The binder covers a largely helical surface of an RNase III domain-containing protein from Pyricularia. Leucine, isoleucine, alanine and glycine make the middle of this surface mostly nonpolar, with polar and charged side chains alongside. The starting design has three helices and contacts the target mainly through the first two.

Target sequence: MSQAIEGIQTKIGHTFGNQRLCDEALTAAGVTLRMSATSQVHHLDGNAALALIGDGILQIGVGLRSRGLGESKGEASDRLKNIVSNKNLASIFDTAQLGPHVIGNPSQWGAISAKTKATVVEALLGAVYVDAGIEAAFAVMRHLQIE

Starting binder sequence: SDQEKFEAAIRVMKARYEVLSEVLDPEEAADYLRKFYRRMRRRFPPPEQLREAERVFKATEAALAELAAEEAS

In silico complex, binder last:
Amino acid sequence: MSQAIEGIQTKIGHTFGNQRLCDEALTAAGVTLRMSATSQVHHLDGNAALALIGDGILQIGVGLRSRGLGESKGEASDRLKNIVSNKNLASIFDTAQLGPHVIGNPSQWGAISAKTKATVVEALLGAVYVDAGIEAAFAVMRHLQIE
Amino acid sequence: SDQEKFEAAIRVMKARYEVLSEVLDPEEAADYLRKFYRRMRRRFPPPEQLREAERVFKATEAALAELAAEEAS
């Protein structure tokens, strides 16, 4: 069962060229990291910048899906709201078993809020986009079944 | 690397406009744009970098307002 700590790249379906992006994406906001050391990207906001980028990637991907399906504006609006919700993204997080990989959030008893889970999913997508571009980010979305 | 992430956020904001303006009502697309820009302002604090983001945001918001006016007429 300890393999849940390994294989973040297998769990999301992406091999990072810049692994510091992955580490940043896994760093929860609001907790000051003290183990830092050689990482010079600072962690006061944790993964928030990558999560913003990832939120945008999600919306682009969902929008393109709606266009390809020929959905009405109401259907597209509903799809977008459902897929980007904290509830749905937290479910994606749990199904992919990402919890062991979260850094710097020693939540009591390991309870990770739905908001933190959703933010990590967004941040991982943002990190993949910065690392390897939009097609790689879309591949991760397909791998995690975010459609 | 902060600059790289900021430039990525700008590209993503523009690309969202291109996609969402086609699939949503323009006013709803503008609401998503405003939410994204508000989050961007919180995450990328240097004021110089935010000036470019503000220009892109305002141009995009104006374009959505024009689409909304055309649909209403």

The structures and binding effects described here are computed predictions, not measurements. All mutations are in the binder, and each variant is compared with its parent, the best design up to that point.

## Variant 1

Val12 to Thr with Leu24 to Ala is predicted to bind far less strongly than the parent, and is discarded. In the parent, Val12 in helix 1 rests against target Gly56, Ile57 and Tyr129, while Leu24 in the following loop covers target Ala76 and Ser77. The variant cannot be placed reliably on the target. A hydroxyl in a nonpolar site and a shortened loop side chain could both contribute.

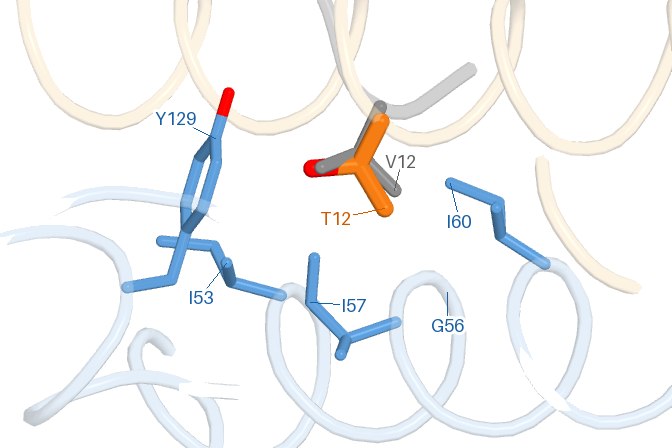
Val12 to Thr, overlaid on the parent's pose near target Gly56, Ile57 and Tyr129, with the old side chain gray, the new one orange and target residues blue. Dashes in these pictures mark polar contacts in a single prediction; a bond that most other predictions lack is treated as absent in the text.

## Variant 2

With Tyr32 to Arg and Arg43 to Leu, both in helix 2, the modelled interaction is strengthened. Tyr32 lies against target Gln59 and Leu80; arginine keeps the Leu80 contact and hydrogen-bonds to Gln59. Leu43 retains the contact with target Ala48 and adds Leu52, a suitably nonpolar partner. Binder Leu24 also reaches target Leu80. Both mutations are carried forward, though this variant does not separate their effects.

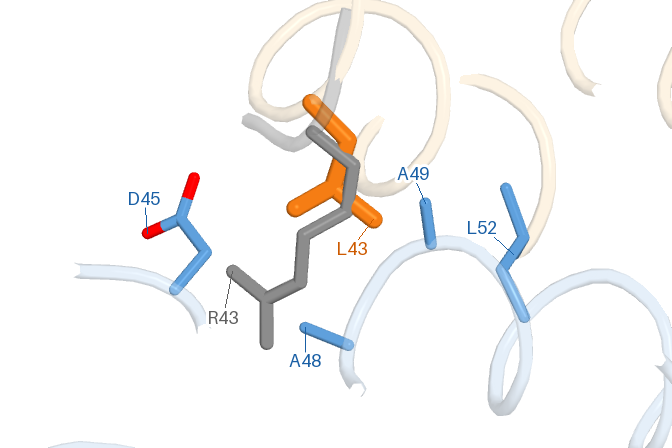
Arg43 to Leu beside target Ala48, Ala49 and Leu52.

## Variant 3

The predicted outcome of Asp2 to Arg is no real change in binding. Neither side chain, at the start of helix 1, makes a lasting contact with the target, which probably explains why the charge reversal is tolerated. The parent is kept.

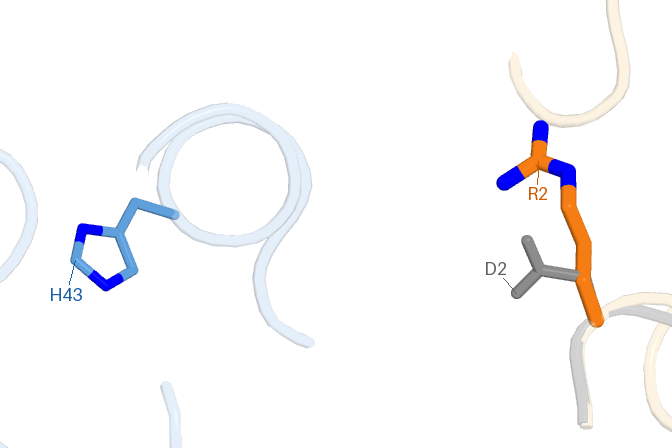
Asp2 to Arg, shown with target His43.

## Variant 4

Met40 to Ile, in helix 2, is predicted to enhance binding and is carried forward. The direct contact does not explain this, since isoleucine only grazes target Leu52, against which methionine packs. Elsewhere, binder Leu20 gains target Leu80 and binder Phe36 gains target Gly56, while the salt bridge from binder Glu71 to target Lys73 is lost. The shorter, branched side chain may let neighbouring residues settle more closely.

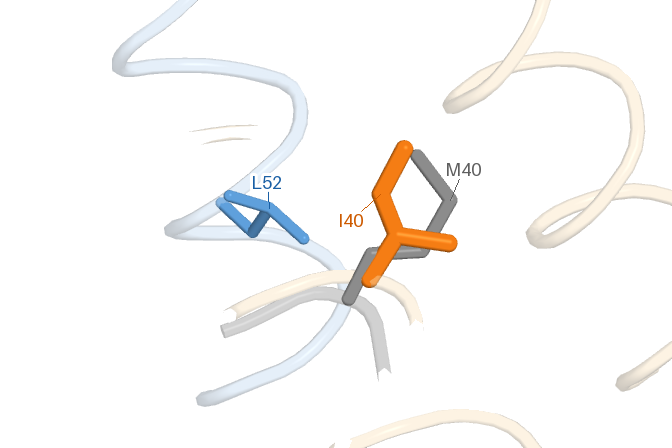
Met40 to Ile beside target Leu52.

## Variant 5

For Arg32 to Ile with Leu43 to Phe, the prediction is much poorer binding, and the parent stands. Ile32 cannot form the side-chain hydrogen bond to target Gln59 and scarcely reaches either Gln59 or Leu80. Phe43 keeps target Ala48 but loses Leu52. Binder Leu20 and Leu24 also lose target Leu80, suggesting looser packing beyond the mutated sites.

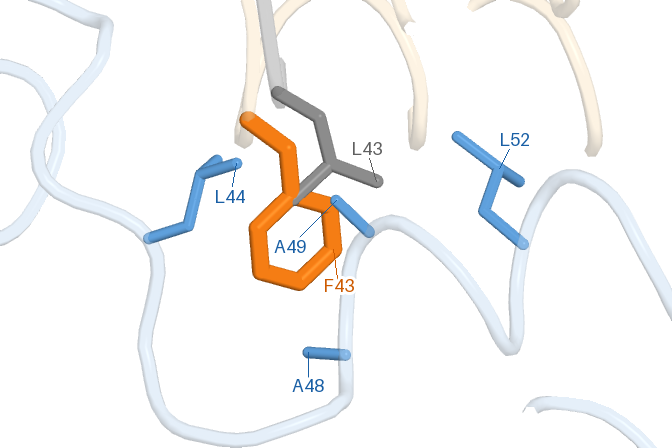
Leu43 to Phe near target Ala48, Ala49 and Leu52.

## Variant 6

The Arg32 to Tyr variant is expected to bind less strongly than the parent. Tyrosine still lies against target Gln59 and Leu80, but the hydrogen bond to Gln59 disappears. This reversion isolates position 32, where arginine probably fits because it combines a long aliphatic stem with a hydrogen-bonding tip. Arg32 is retained.

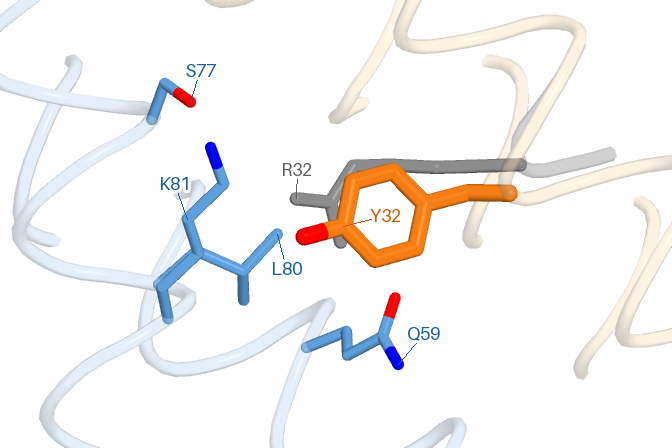
Arg32 to Tyr with target Gln59, Ser77, Leu80 and Lys81.

## Variant 7

With Arg11 to Ile and Leu24 to Met, the computed interaction is weakened. In helix 1, Ile11 gives up the hydrogen bond to target Tyr129. Met24 only brushes target Lys73 and Leu80, whereas leucine sits against Ala76, Ser77 and Leu80. Either loss could account for the result, and neither mutation is kept.

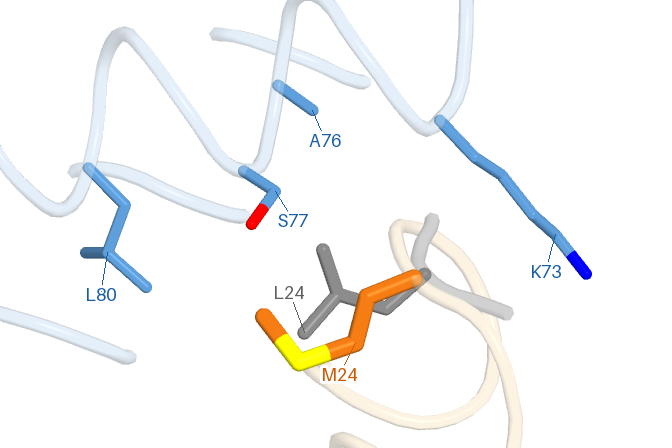
Leu24 to Met near target Lys73, Ala76, Ser77 and Leu80.

## Variant 8

The outcome of Ala15 to Leu with Ile40 to Met is a predicted loss of binding, so the pair is dropped. Leu15 in helix 1 meets target Ile60 more fully than alanine, and Met40 regains its packing against target Leu52. However, the contacts gained by binder Leu20 and Phe36 in variant 4 disappear. The reversion may be sufficient explanation, leaving the effect of Leu15 unknown.

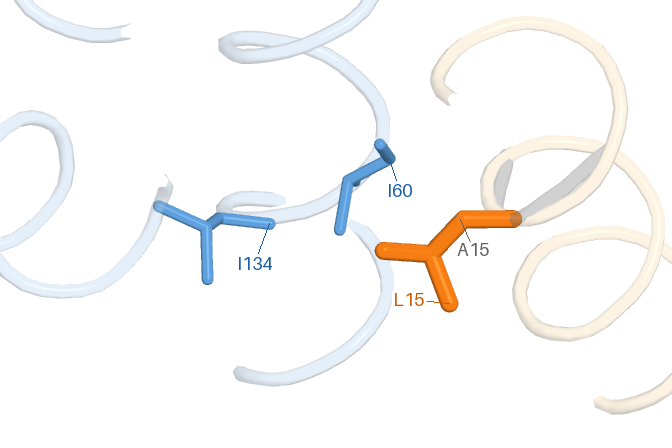
Ala15 to Leu with target Ile60 and Ile134.

## Variant 9

Arg16 to Lys with Leu43 to Asp is predicted to reduce binding, and is not adopted. Lys16 in helix 1 preserves the hydrogen bond to target Gln59 and the contact with Ile60. Asp43 makes only marginal contact with target Ala48 and Leu52, which leucine covers. A carboxylate facing this nonpolar patch is a plausible cause, although the lysine may also contribute.

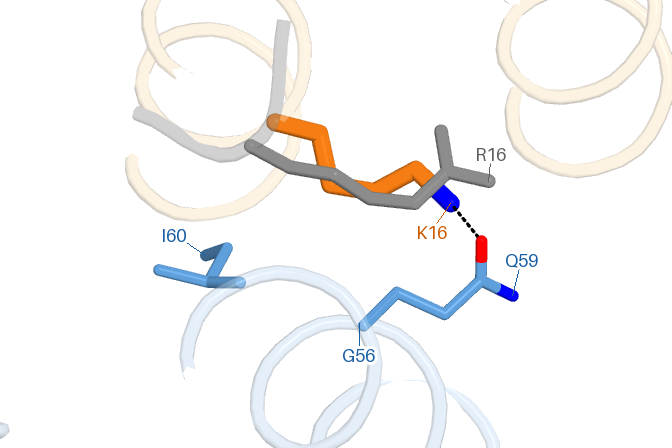
Arg16 to Lys beside target Gly56, Gln59 and Ile60.

## Variant 10

For Val12 to Ala, the computed result is poorer binding. Valine fits against target Gly56, Ile57 and Tyr129, whereas alanine merely skims Ile53, Gly56 and Ile60. Glycine leaves a hollow on a helix surface, and alanine appears too small to fill this one. Val12 stays.

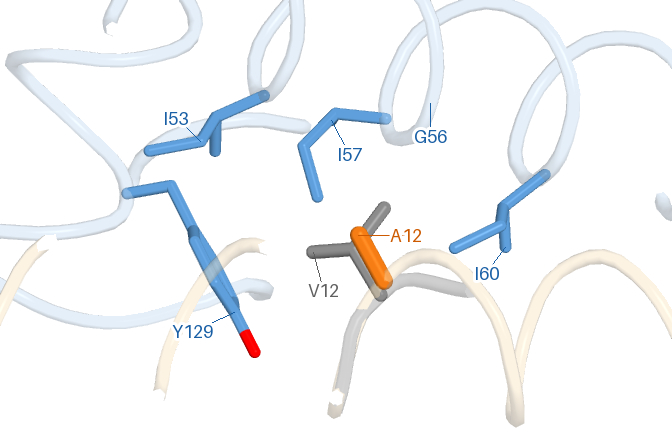
Val12 to Ala among target Ile53, Gly56, Ile57, Ile60 and Tyr129.

## Variant 11

The variant combining Leu24 to Ile and Phe44 to Ile, both in loops, is modelled as binding less strongly than the parent and is set aside. Ile44 touches target Ala49 as phenylalanine does. Ile24 keeps target Ala76 and Leu80 but loses Ser77, and binder Val23 loses target Ala76. These changes point tentatively to side-chain shape at position 24.

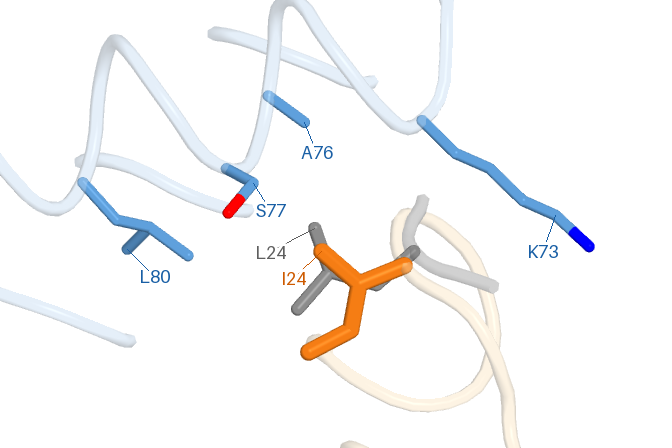
Leu24 to Ile near target Ala76, Ser77 and Leu80.

## Variant 12

With Arg16 to Lys and Val23 to Trp, the predicted interaction is weakened, and the parent remains. Lys16 still hydrogen-bonds to target Gln59. At the end of helix 1, Trp23 trades target Arg67 for Val62, Gly63 and Leu80. Meanwhile, binder Leu20 and Leu24 lose target Leu80, and binder Arg32 loses its hydrogen bond. The bulky indole may gain its contacts at its neighbours' expense.

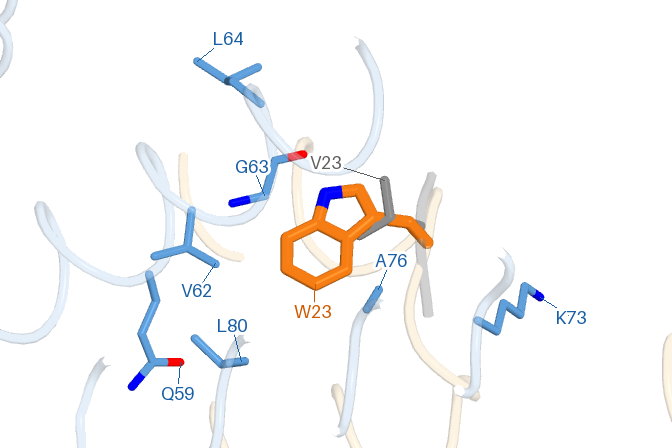
Val23 to Trp with target Val62, Gly63, Ala76 and Leu80.

## Variant 13

The outcome of Arg16 to Met with Phe44 to Ala is a predicted gain in binding, and both are carried forward. Met16 forgoes the hydrogen bond to target Gln59 and lies over Gly56 and Ile60, a surface that plausibly suits an uncharged, flexible chain. Ala44 releases target Ala49, which binder Leu43 now covers. Binder Ala15 also meets target Ile60, and binder Glu71 again pairs with target Lys73. Neither mutation can be credited alone.

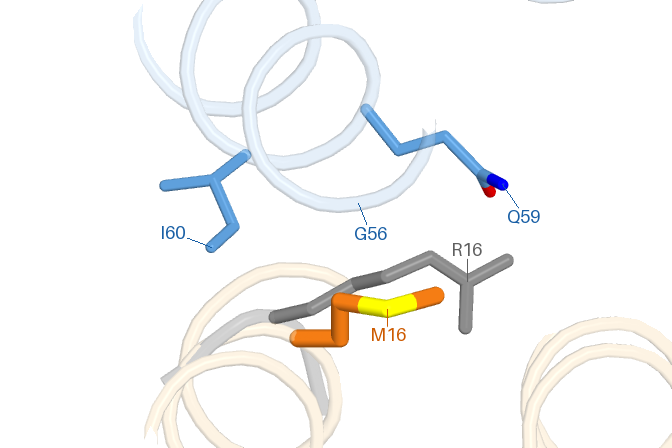
Arg16 to Met beside target Gly56, Gln59 and Ile60.

## Variant 14

Arg39 to Lys with Ile40 to Val is predicted to have little effect on binding. In helix 2, lysine preserves the salt bridge to target Asp55, and both positions still touch target Leu52. These conservative replacements appear to do the same work, and the parent is kept.

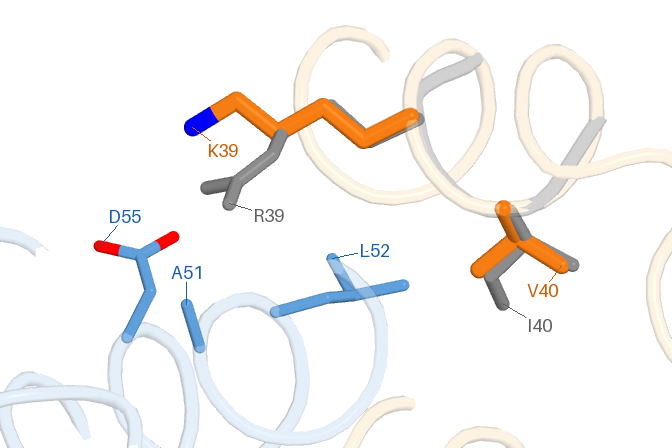
Arg39 to Lys and Ile40 to Val with target Ala51, Leu52 and Asp55.

## Variant 15

For Leu20 to Phe with Leu43 to Phe, predicted binding is essentially unaffected, and neither is adopted. Phe20 in helix 1 rests on target Gln59, which leucine hardly reaches, while Phe43 covers target Ala48, Ala49 and Leu52 as leucine does. This apparent tolerance at position 43 hints that Ile32 is the larger problem in variant 5, although the parents differ.

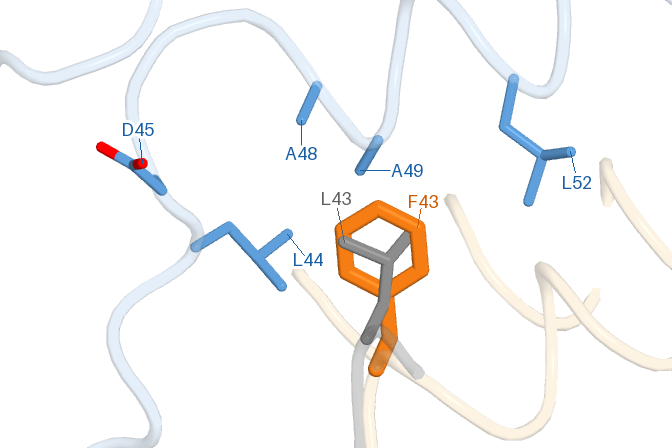
Leu43 to Phe with target Asp45, Ala48, Ala49 and Leu52.

## Variant 16

Val23 to Leu with Arg39 to Asn is expected to bind about as strongly as the parent, which is retained. Leu23 adds target Gly63 and Ser66 to valine's contacts. Asn39 stays against target Leu52 but loses the salt bridge to Asp55, while binder Asp25 gains one with target Lys73. The changes may offset each other, or each may matter little.

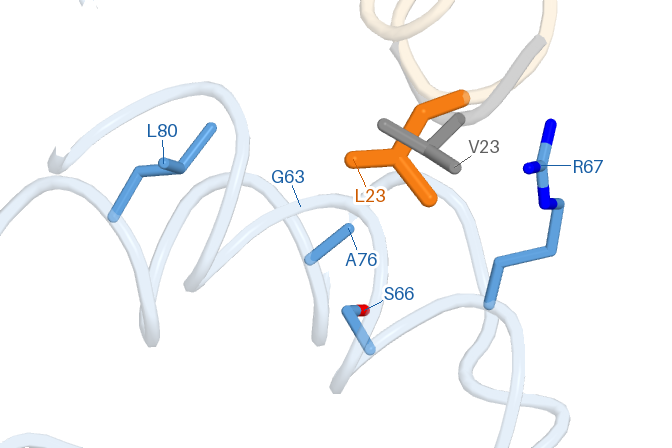
Val23 to Leu near target Gly63, Ser66, Arg67 and Ala76.

## The final design

The best design is variant 13, which carries Arg16 to Met, Tyr32 to Arg, Met40 to Ile, Arg43 to Leu and Phe44 to Ala. It is predicted to bind far better than the starting design, with a confidently modelled interface.

Final binder sequence: SDQEKFEAAIRVMKAMYEVLSEVLDPEEAADRLRKFYRRIRRLAPPPEQLREAERVFKATEAALAELAAEEAS

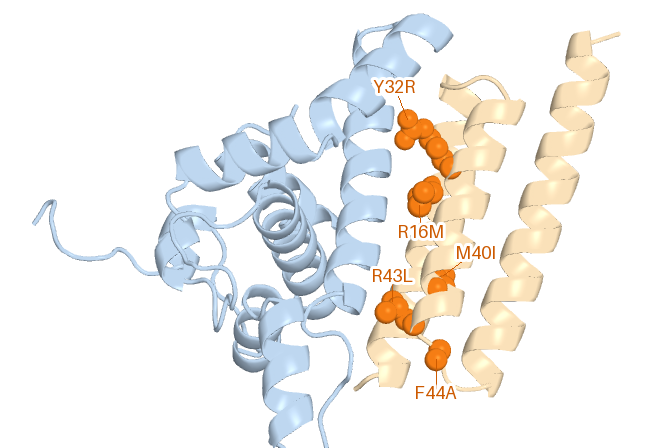
The final complex, with the target pale blue, the binder pale orange and side chains that differ from the start as orange spheres.

## What the predictions favor

The predictions favor medium-sized nonpolar side chains along the interface. Binder Val12 and Met16 lie over target Gly56 and nearby isoleucines, and binder Leu24 covers target Ala76, Ser77 and Leu80. Binder Phe36, Ile40 and Leu43 surround target Leu52. Single mutations support valine over alanine at position 12, isoleucine over methionine at 40, and arginine over tyrosine at 32, where it hydrogen-bonds to target Gln59. The preferences at 16, 24 and 43 rest on paired mutations.

Around this core, binder Arg11 hydrogen-bonds to target Tyr129, and binder Lys5, Glu22, Arg39 and Glu71 pair with target Glu24, Arg67, Asp55 and Lys73, respectively, though the last two bridges appear dispensable. The predictions disfavor variants with a smaller or polar residue at binder position 12, a replacement for Leu24 or Arg32, tryptophan at 23 or aspartate at 43. Extra contact at one position is a poor guide unless its neighbours keep their own packing.